Mutating a minibinder against a Csn2 family protein

The starting design is a 64-residue minibinder that rests four strands and nearby loops against its target, a CRISPR-associated protein of the Csn2 family from Monoglobus pectinilyticus. All structures and binding outcomes here are computed predictions, not laboratory measurements.

Target sequence: MMLVHPYITEEIVFNENIINILVIENQPFFAEIISDIYNQTLRLPGRVVLSDDNIPIEIHKHMKLLTQIVPFDINERTLTSKFYSALKNIAVDEEHYYNTQEMIAKIKQYIFNLYDSFDYDLTIEDDIDISNLLKLFGLKFNEECLSISEKIIEHMLAVTEFEGEKIFVFVNLKSYIPEAELEALYKTAIHHKLKLLLIESTDRALLKHEKKLVIDNDLCEI

Starting design: MSKAYYAQSSDGKYVIYLKLKGDKATAFIYDAKTNMAIALLNFDSNDLTEEEFFEIAEEYLEER

The predicted pose of the binder on its target:
Amino acid sequence: MMLVHPYITEEIVFNENIINILVIENQPFFAEIISDIYNQTLRLPGRVVLSDDNIPIEIHKHMKLLTQIVPFDINERTLTSKFYSALKNIAVDEEHYYNTQEMIAKIKQYIFNLYDSFDYDLTIEDDIDISNLLKLFGLKFNEECLSISEKIIEHMLAVTEFEGEKIFVFVNLKSYIPEAELEALYKTAIHHKLKLLLIESTDRALLKHEKKLVIDNDLCEI
Amino acid sequence: MSKAYYAQSSDGKYVIYLKLKGDKATAFIYDAKTNMAIALLNFDSNDLTEEEFFEIAEEYLEER
């Protein structure tokens, strides 16, 4: 699996043991690359190509762009929606469907008891979507007492489980996370076979596990 | 930064970028209406002209 671009000579090859760093010091090109990835995650046009065996694959399915590091939101809307869908599937499986139906009936009965003092002829939906109940209770991943790097790890693991495998693309992550903490994040990511791309505006010292490509202010590749 | 040559296909359906790297070339093929990437074509030759690379890429597209 590779990320390629018509104006970048080198290919960015993803494997589970390497953290890819793309440094773009040229501001217009940095903005263009980030904008292209962002648009392509929304099924809009861009010049970036993600390929598997030289076949273009859909960036909106296979990449996740993480531009906002502070605050970092583990409970991003796409993730929580997929998580609720997974729980809904459990709630209607052979083991749980009877108990789920029984709980819904009890809630309906409670609602009838609340309005029993009124003379209205009221109706309620027969088909209750359990995912809406989960959303109503605000079921979410706990963020309490987590560092930025811990939140990032938890988010990537949850996304991988509930949305599927992604290449996680960060923008200027090295501006937020000290080198020692970043190396610990890399070890955890490699252990879980996560694929990372760090797009950086500033060239910094090469860390363990990194493969770096630098595009300087004159658009030369180093 | 790589040298990229740009052309539109003769039928106007595609936009083609040709990237050169050493003795290899890659054609990036985008749909002209949607601007979505549809194919990557790899060539292993320094002996082809830019025009010959675009002709090969167009021939591939006509066969699809």
């Amino acid at each position: 699996m590779m990320l390629v671009h018509p104006y970048i000579t080198e290919e960015i090859v993803f494997n589970e043991n390497i953290i890819n760093i793309l440094v773009i010091e040229n501001q217009p090109f940095f903005a263009e690359i980030i904008s292209d990835i962002y648009n392509q995650t929304l099924r809009l046009p861009g010049r970036v190509v993600l390929s598997d065996d030289n076949i273009p694959i859909e960036i909106h399915k296979h990449m996740k762009l993480l531009t906002q590091i502070v605050p970092f939101d583990i409970n991003e809307r796409t993730l929580t929606s997929k998580f609720y869908s997974a729980l809904k599937n459990i709630a209607v499986d052979e083991e749980h469907y009877y108990n789920t139906q029984e709980m819904i009936a009890k809630i309906k009965q409670y609602i009838f008891n609340l309005y029993d003092s009124f003379d209205y002829d009221l109706t309620i939906e027969d088909d209750i979507d359990i995912s809406n109940l989960l959303k109503l209770f605000g079921l979410k991943f706990n963020e309490e007492c987590l560092s930025i790097s811990e939140k990032i790890i938890e988010h990537m693991l949850a996304v991988t489980e509930f949305e599927g495998e992604k290449i996680f693309v960060f923008v200027n992550l090295k501006s937020y996370i000290p080198e020692a903490e970043l190396e610990a994040l890399y070890k955890t990511a490699i252990h879980h076979k996560l694929k990372l791309l760090l797009i950086e505006s500033t060239d910094r010292a090469l860390l363990k596990h990194e493969k770096k490509l630098v595009i300087d202010n004159d658009l030369c590749e180093i | 930064m790589s040298k990229a040559y740009y052309a539109q296909s003769s039928d106007g359906k595609y936009v083609i970028y040709l990237k050169l790297k050493g003795d290899k070339a890659t054609a990036f093929i985008y749909d002209a209406k949607t601007n979505m990437a549809i194919a990557l074509l790899n060539f292993d030759s320094n002996d082809l002209t830019e025009e010959e690379f675009f002709e090969i890429a167009e021939e591939y597209l006509e066969e699809r």

The binder's S2, A4, Y17, K19 and K21 meet the target loop running from H5 to T9. Its F28, Y30, A37 and L40 gather around target V49, with F28 also reaching that loop.

Binder F28, on the third strand, lies against target V4, H5, P6 and V49. What does F28Y do? It is predicted to be harmful and is dropped. Tyrosine touches the same residues, so the contacts offer no explanation, though a hydroxyl may be costly in this largely nonpolar spot.

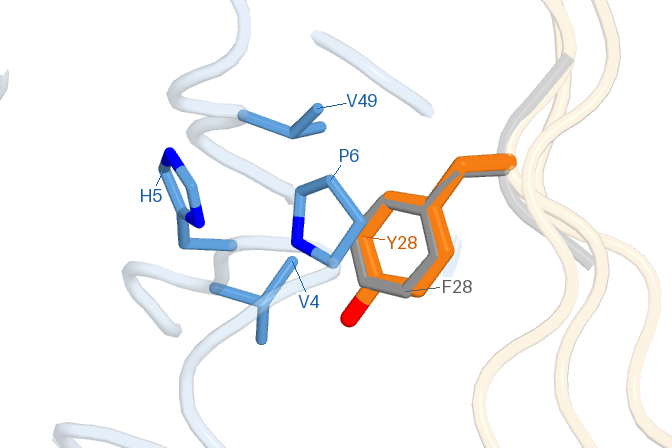
F28Y beside target V4, H5, P6 and V49, with the old side chain gray, the new one orange and target residues blue. These views use one predicted model apiece and draw its polar contacts as dashes; the discussion ignores those that don't recur across predictions.

The binder's loop residue S2 hydrogen-bonds to target P6, Y7, T9 and E221, while fourth-strand A39 grazes target P56. How do S2W and A39W fare together? The pair is predicted to be harmful. W2 rests on target Y7 and T9 without those bonds, binder M1 loses contacts, and W39 still only grazes P56. Tryptophan may be too bulky, but neither mutation is tested alone.

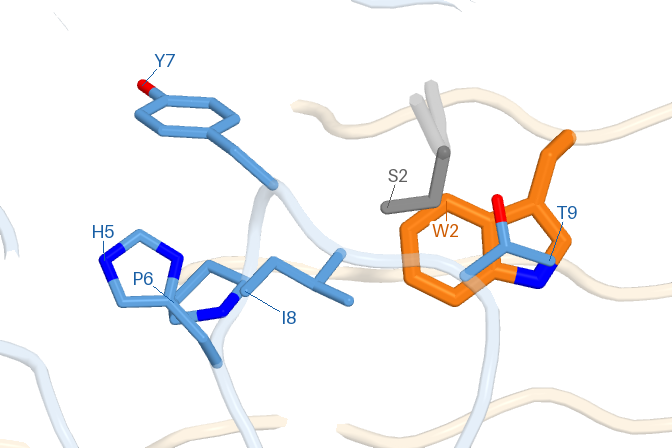
S2W near target H5 through T9, with the old binder overlaid on the new pose.

What follows from L40Q, which replaces a fourth-strand leucine touching target V4 and V49? This step is predicted to be very harmful. No reliable pose emerges, probably because a polar amide is a poor partner for two valines.

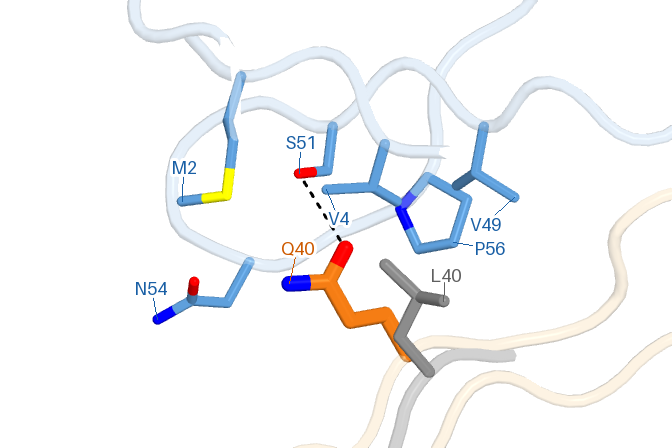
L40Q among target V4, V49, S51, N54 and P56.

Binder K19, on the second strand, touches target P6 and T9 and hydrogen-bonds to the backbone of I8 and T9. What if K19E accompanies F28Q, which removes the ring beside target V4 and V49? The combination is predicted to be severely harmful, leaving the binder's placement uncertain. Glutamate cannot donate lysine's hydrogen bonds and glutamine offers less nonpolar surface than phenylalanine, so either could be responsible.

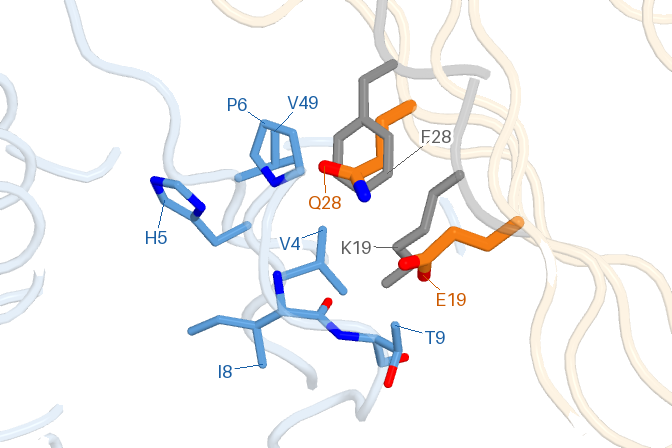
F28Q and K19E with target V4, H5, P6, I8, T9 and V49.

How about K19W at that same lysine, with N35R at a binder loop residue touching target P45? These mutations are predicted to be very harmful. With no dependable pose, one can only suspect that a large ring fits badly where lysine reached the target backbone. The arginine may also contribute.

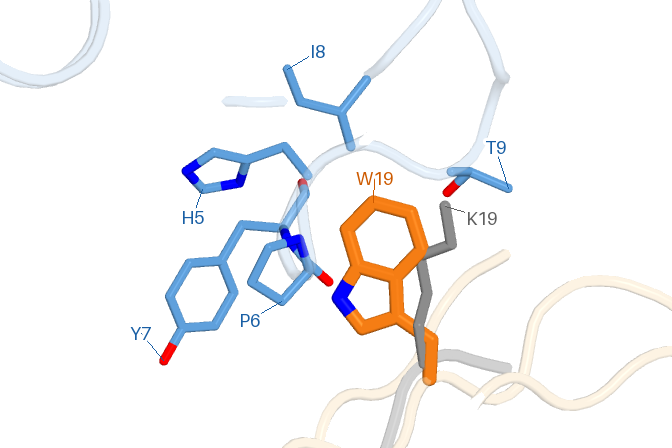
K19W overlaid on the earlier design's pose, near target H5 through T9.

Binder S2 and K19 both hydrogen-bond to the target loop's backbone. What happens with S2Q and K19V? The step is predicted to be strongly harmful. Q2 bonds to the backbone of target P6, Y7 and I8, but V19 merely touches P6. Binder K21 trades its salt bridge with target E10 for a bond to T9, and binder Y17 loses target Y7. The missing bonds at position 19 are a plausible cause, though not an isolated one.

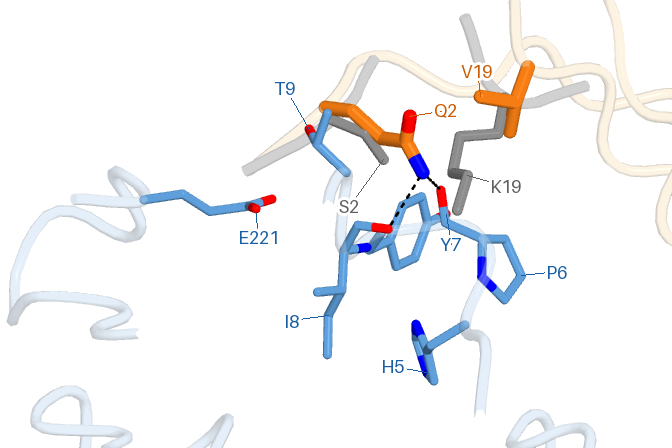
S2Q and K19V beside target H5 through T9 and E221.

Third-strand Y30 of the binder contacts target R47 and V49 and hydrogen-bonds to the R47 backbone. What is the effect of Y30M? It is predicted to be harmful. Methionine only brushes target G46 and R47, suggesting that tyrosine's ring and hydroxyl anchor this edge.

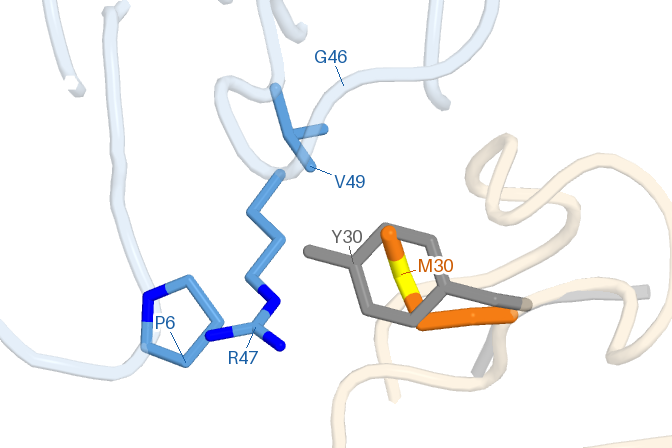
Y30M with target P6, G46, R47 and V49.

Still on the starting design, what does N35G do to the binder loop touching target P45? It is predicted to be helpful, giving a new best design so far. Glycine just skims target P45 and G46, so added contact is not the explanation. Its backbone freedom may let the loop turn more easily.

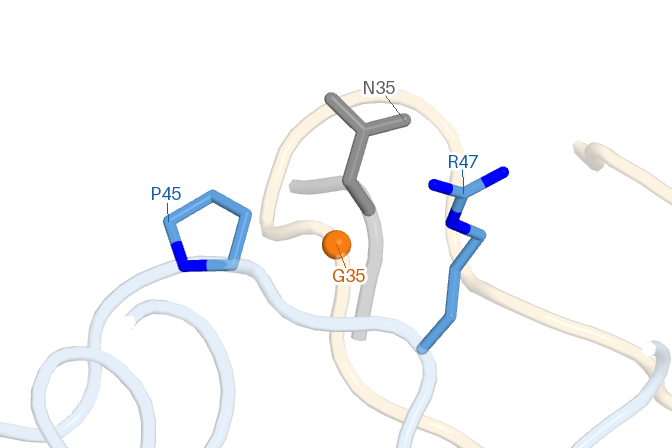
N35G near target P45 and R47.

With G35 carried forward, binder S2 bonds to target P6 and Y7, and fourth-strand I38 grazes target P56. What comes of S2M with I38V? The pair is predicted to be harmless, but brings no gain and is not kept. Binder M2 lies against target Y7 and I8, perhaps offsetting the lost serine bonds and the contacts that binder M1 gives up.

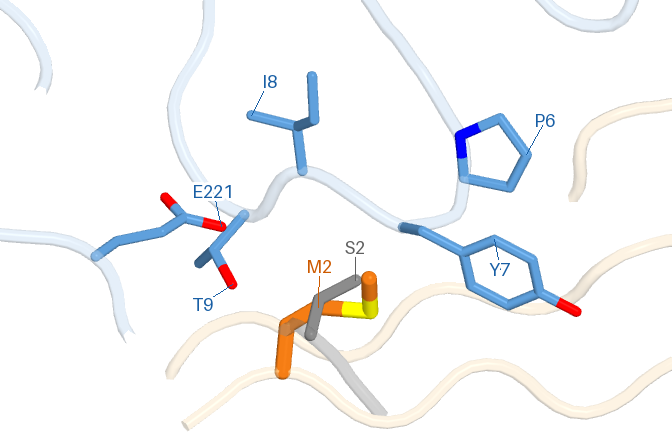
S2M beside target P6 through T9 and E221.

Binder K19 bonds to the target loop, F28 and L40 cover target V4 and V49, and L40 now also reaches N54 and P56. How do K19F, F28M and L40A fare? Together they are predicted to be highly harmful. No convincing pose remains, possibly because hydrogen bonds and nonpolar coverage are removed at once.

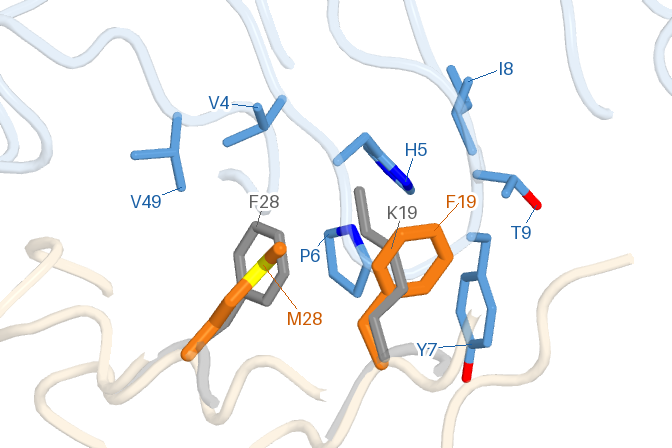
F28M and K19F overlaid on the earlier design's pose, with target V4 through T9 and V49.

Second-strand Y17 of the binder rests on target P6, Y7 and R47, while S2 bonds to P6 and Y7. What do S2Y and Y17Q do? They are predicted to be very harmful, and the binder cannot be placed reliably. Losing the ring at 17, crowding position 2, or both could explain this.

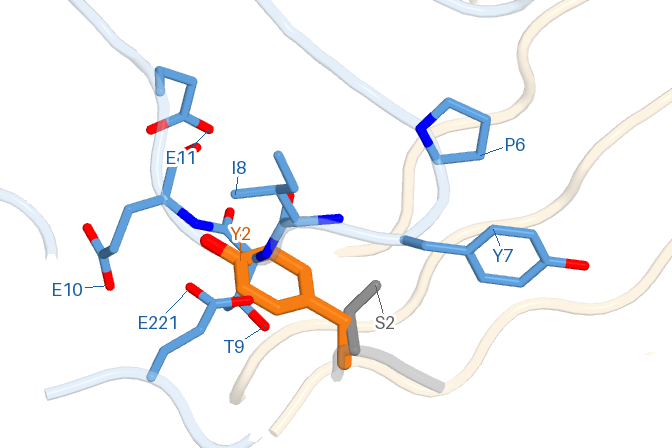
S2Y overlaid on the earlier design's pose, near target P6 through E11 and E221.

Neither V15 on the binder's second strand nor M36 in its loop touches the target consistently. What about V15E with M36Q? This step is predicted to be helpful, and both mutations enter the best design so far. Q36 hydrogen-bonds to the backbone of target R43, while E15 makes no lasting contact. The new bond may help, as may more polar side chains at the margins, but the two mutations' effects cannot be separated.

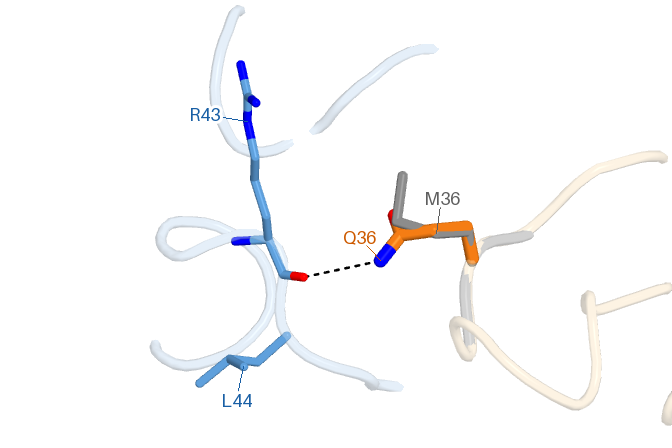
M36Q beside target R43 and L44.

Binder F28 covers target V4, H5, P6 and V49, and loop residue A37 touches target V49 and P56. What results from F28K and A37R? The pair is predicted to be severely harmful. No trustworthy pose appears, and long, charged side chains probably suit this nonpolar patch poorly.

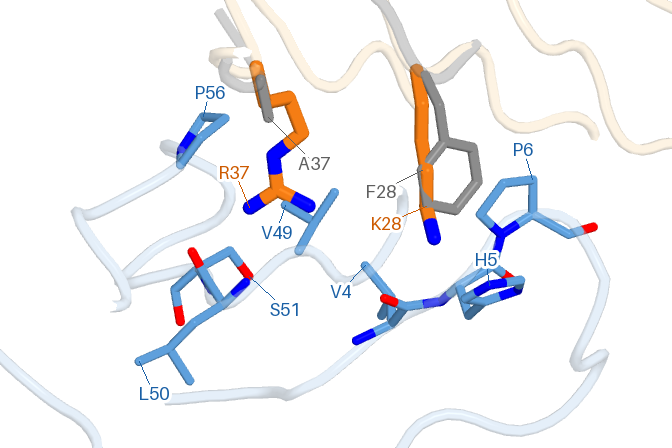
F28K and A37R overlaid on the earlier design's pose, near target V4, H5, P6, V49 and P56.

What if F28Y, A39L and L40D come together, where binder F28 and L40 share target V4 and V49 and A39 skims P56? They are predicted to be very harmful, with no settled pose. F28Y alone costs less, which implicates the added mutations, most plausibly the charged aspartate facing the valines.

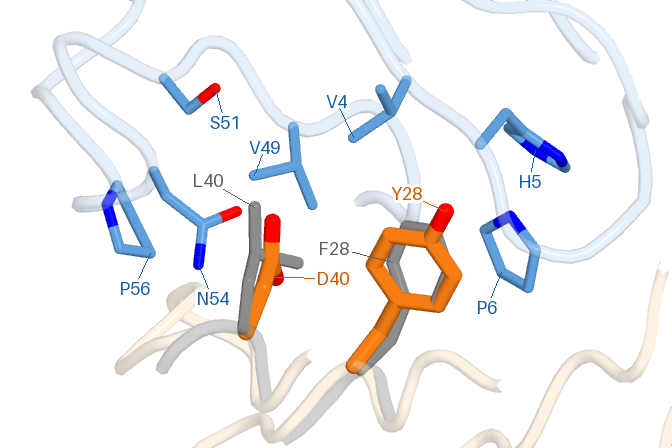
F28Y and L40D overlaid on the earlier design's pose, near target V4, P6, V49, N54 and P56.

Binder S2 bonds to target P6 and Y7, first-strand A4 touches both, and K19 bonds to target I8 and T9. How do S2M, A4V and K19Q fare? The trio is predicted to be helpful and is carried forward. Q19 hydrogen-bonds to the backbone of target H5, P6 and I8, and binder K21 gains a bond to T9. Binder V4 lies on target P6 and Y7, and binder M2 on Y7 and T9, although M1 loses contacts. Glutamine's amide can both donate and accept hydrogen bonds, which may suit exposed backbone, but the credit belongs to the set.

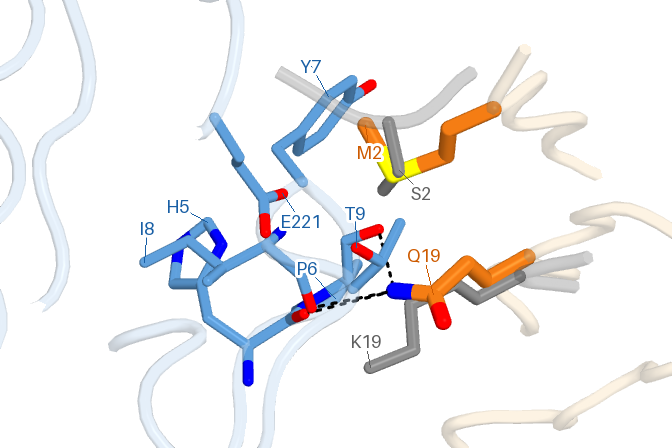
K19Q and S2M with target H5 through T9 and E221.

The binder's loop residue D11 has no regular target partner. What does D11S do? It is predicted to be harmless, with no advantage, and is not retained. Serine also makes no lasting contact, which likely explains the unchanged outcome.

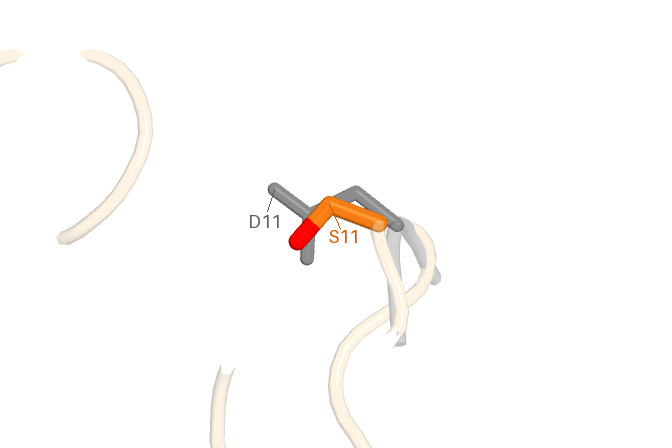
D11S, with no target residue near enough to draw.

Binder M2 lies against target Y7 and T9. What happens with M2P? The mutation is predicted to be harmless, leaving the best design so far as it is. Proline touches target Y7 and I8, and binder M1 regains target Y7, F29 and a backbone bond to L219. Binder Q19 and K21 each lose an interaction with target T9, so gains and losses may cancel.

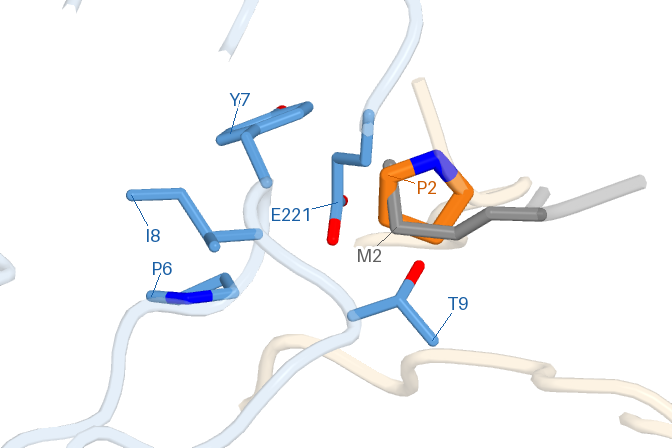
M2P beside target P6 through T9 and E221.

The best design overall carries S2M, A4V, V15E, K19Q, N35G and M36Q, and is predicted to be far better than the start. Its interface is modelled with confidence, although the bond from Q36 to target R43 is not among its final contacts.

Final design: MMKVYYAQSSDGKYEIYLQLKGDKATAFIYDAKTGQAIALLNFDSNDLTEEEFFEIAEEYLEER

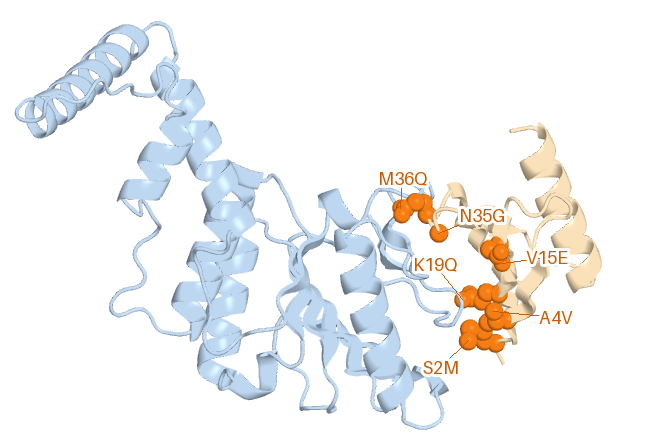
The final complex, with the target pale blue, the binder pale orange and side chains that differ from the start as orange spheres.

Against this target, the predictions favor a nonpolar patch of binder F28, L40 and A37 over target V4, P6, V49 and P56. Tyrosines at binder positions 17 and 30 flank it, with Y30 bonding to the backbone of target R47, while binder K21 and N42 bond to target T9 and N54. Position 19 appears to need a flexible hydrogen-bond donor, and does best as glutamine alongside binder M2 and V4. Glycine is favored at 35, as is the pairing of E15 with Q36, and position 2 accepts serine, methionine or proline.

The predictions argue against tyrosine at binder position 28, methionine at 30 and glutamine at 40. On evidence from combined mutations only, they also discourage charges in the nonpolar patch, acidic or hydrophobic residues at 19, large aromatic rings at 2 and loss of the ring at 17.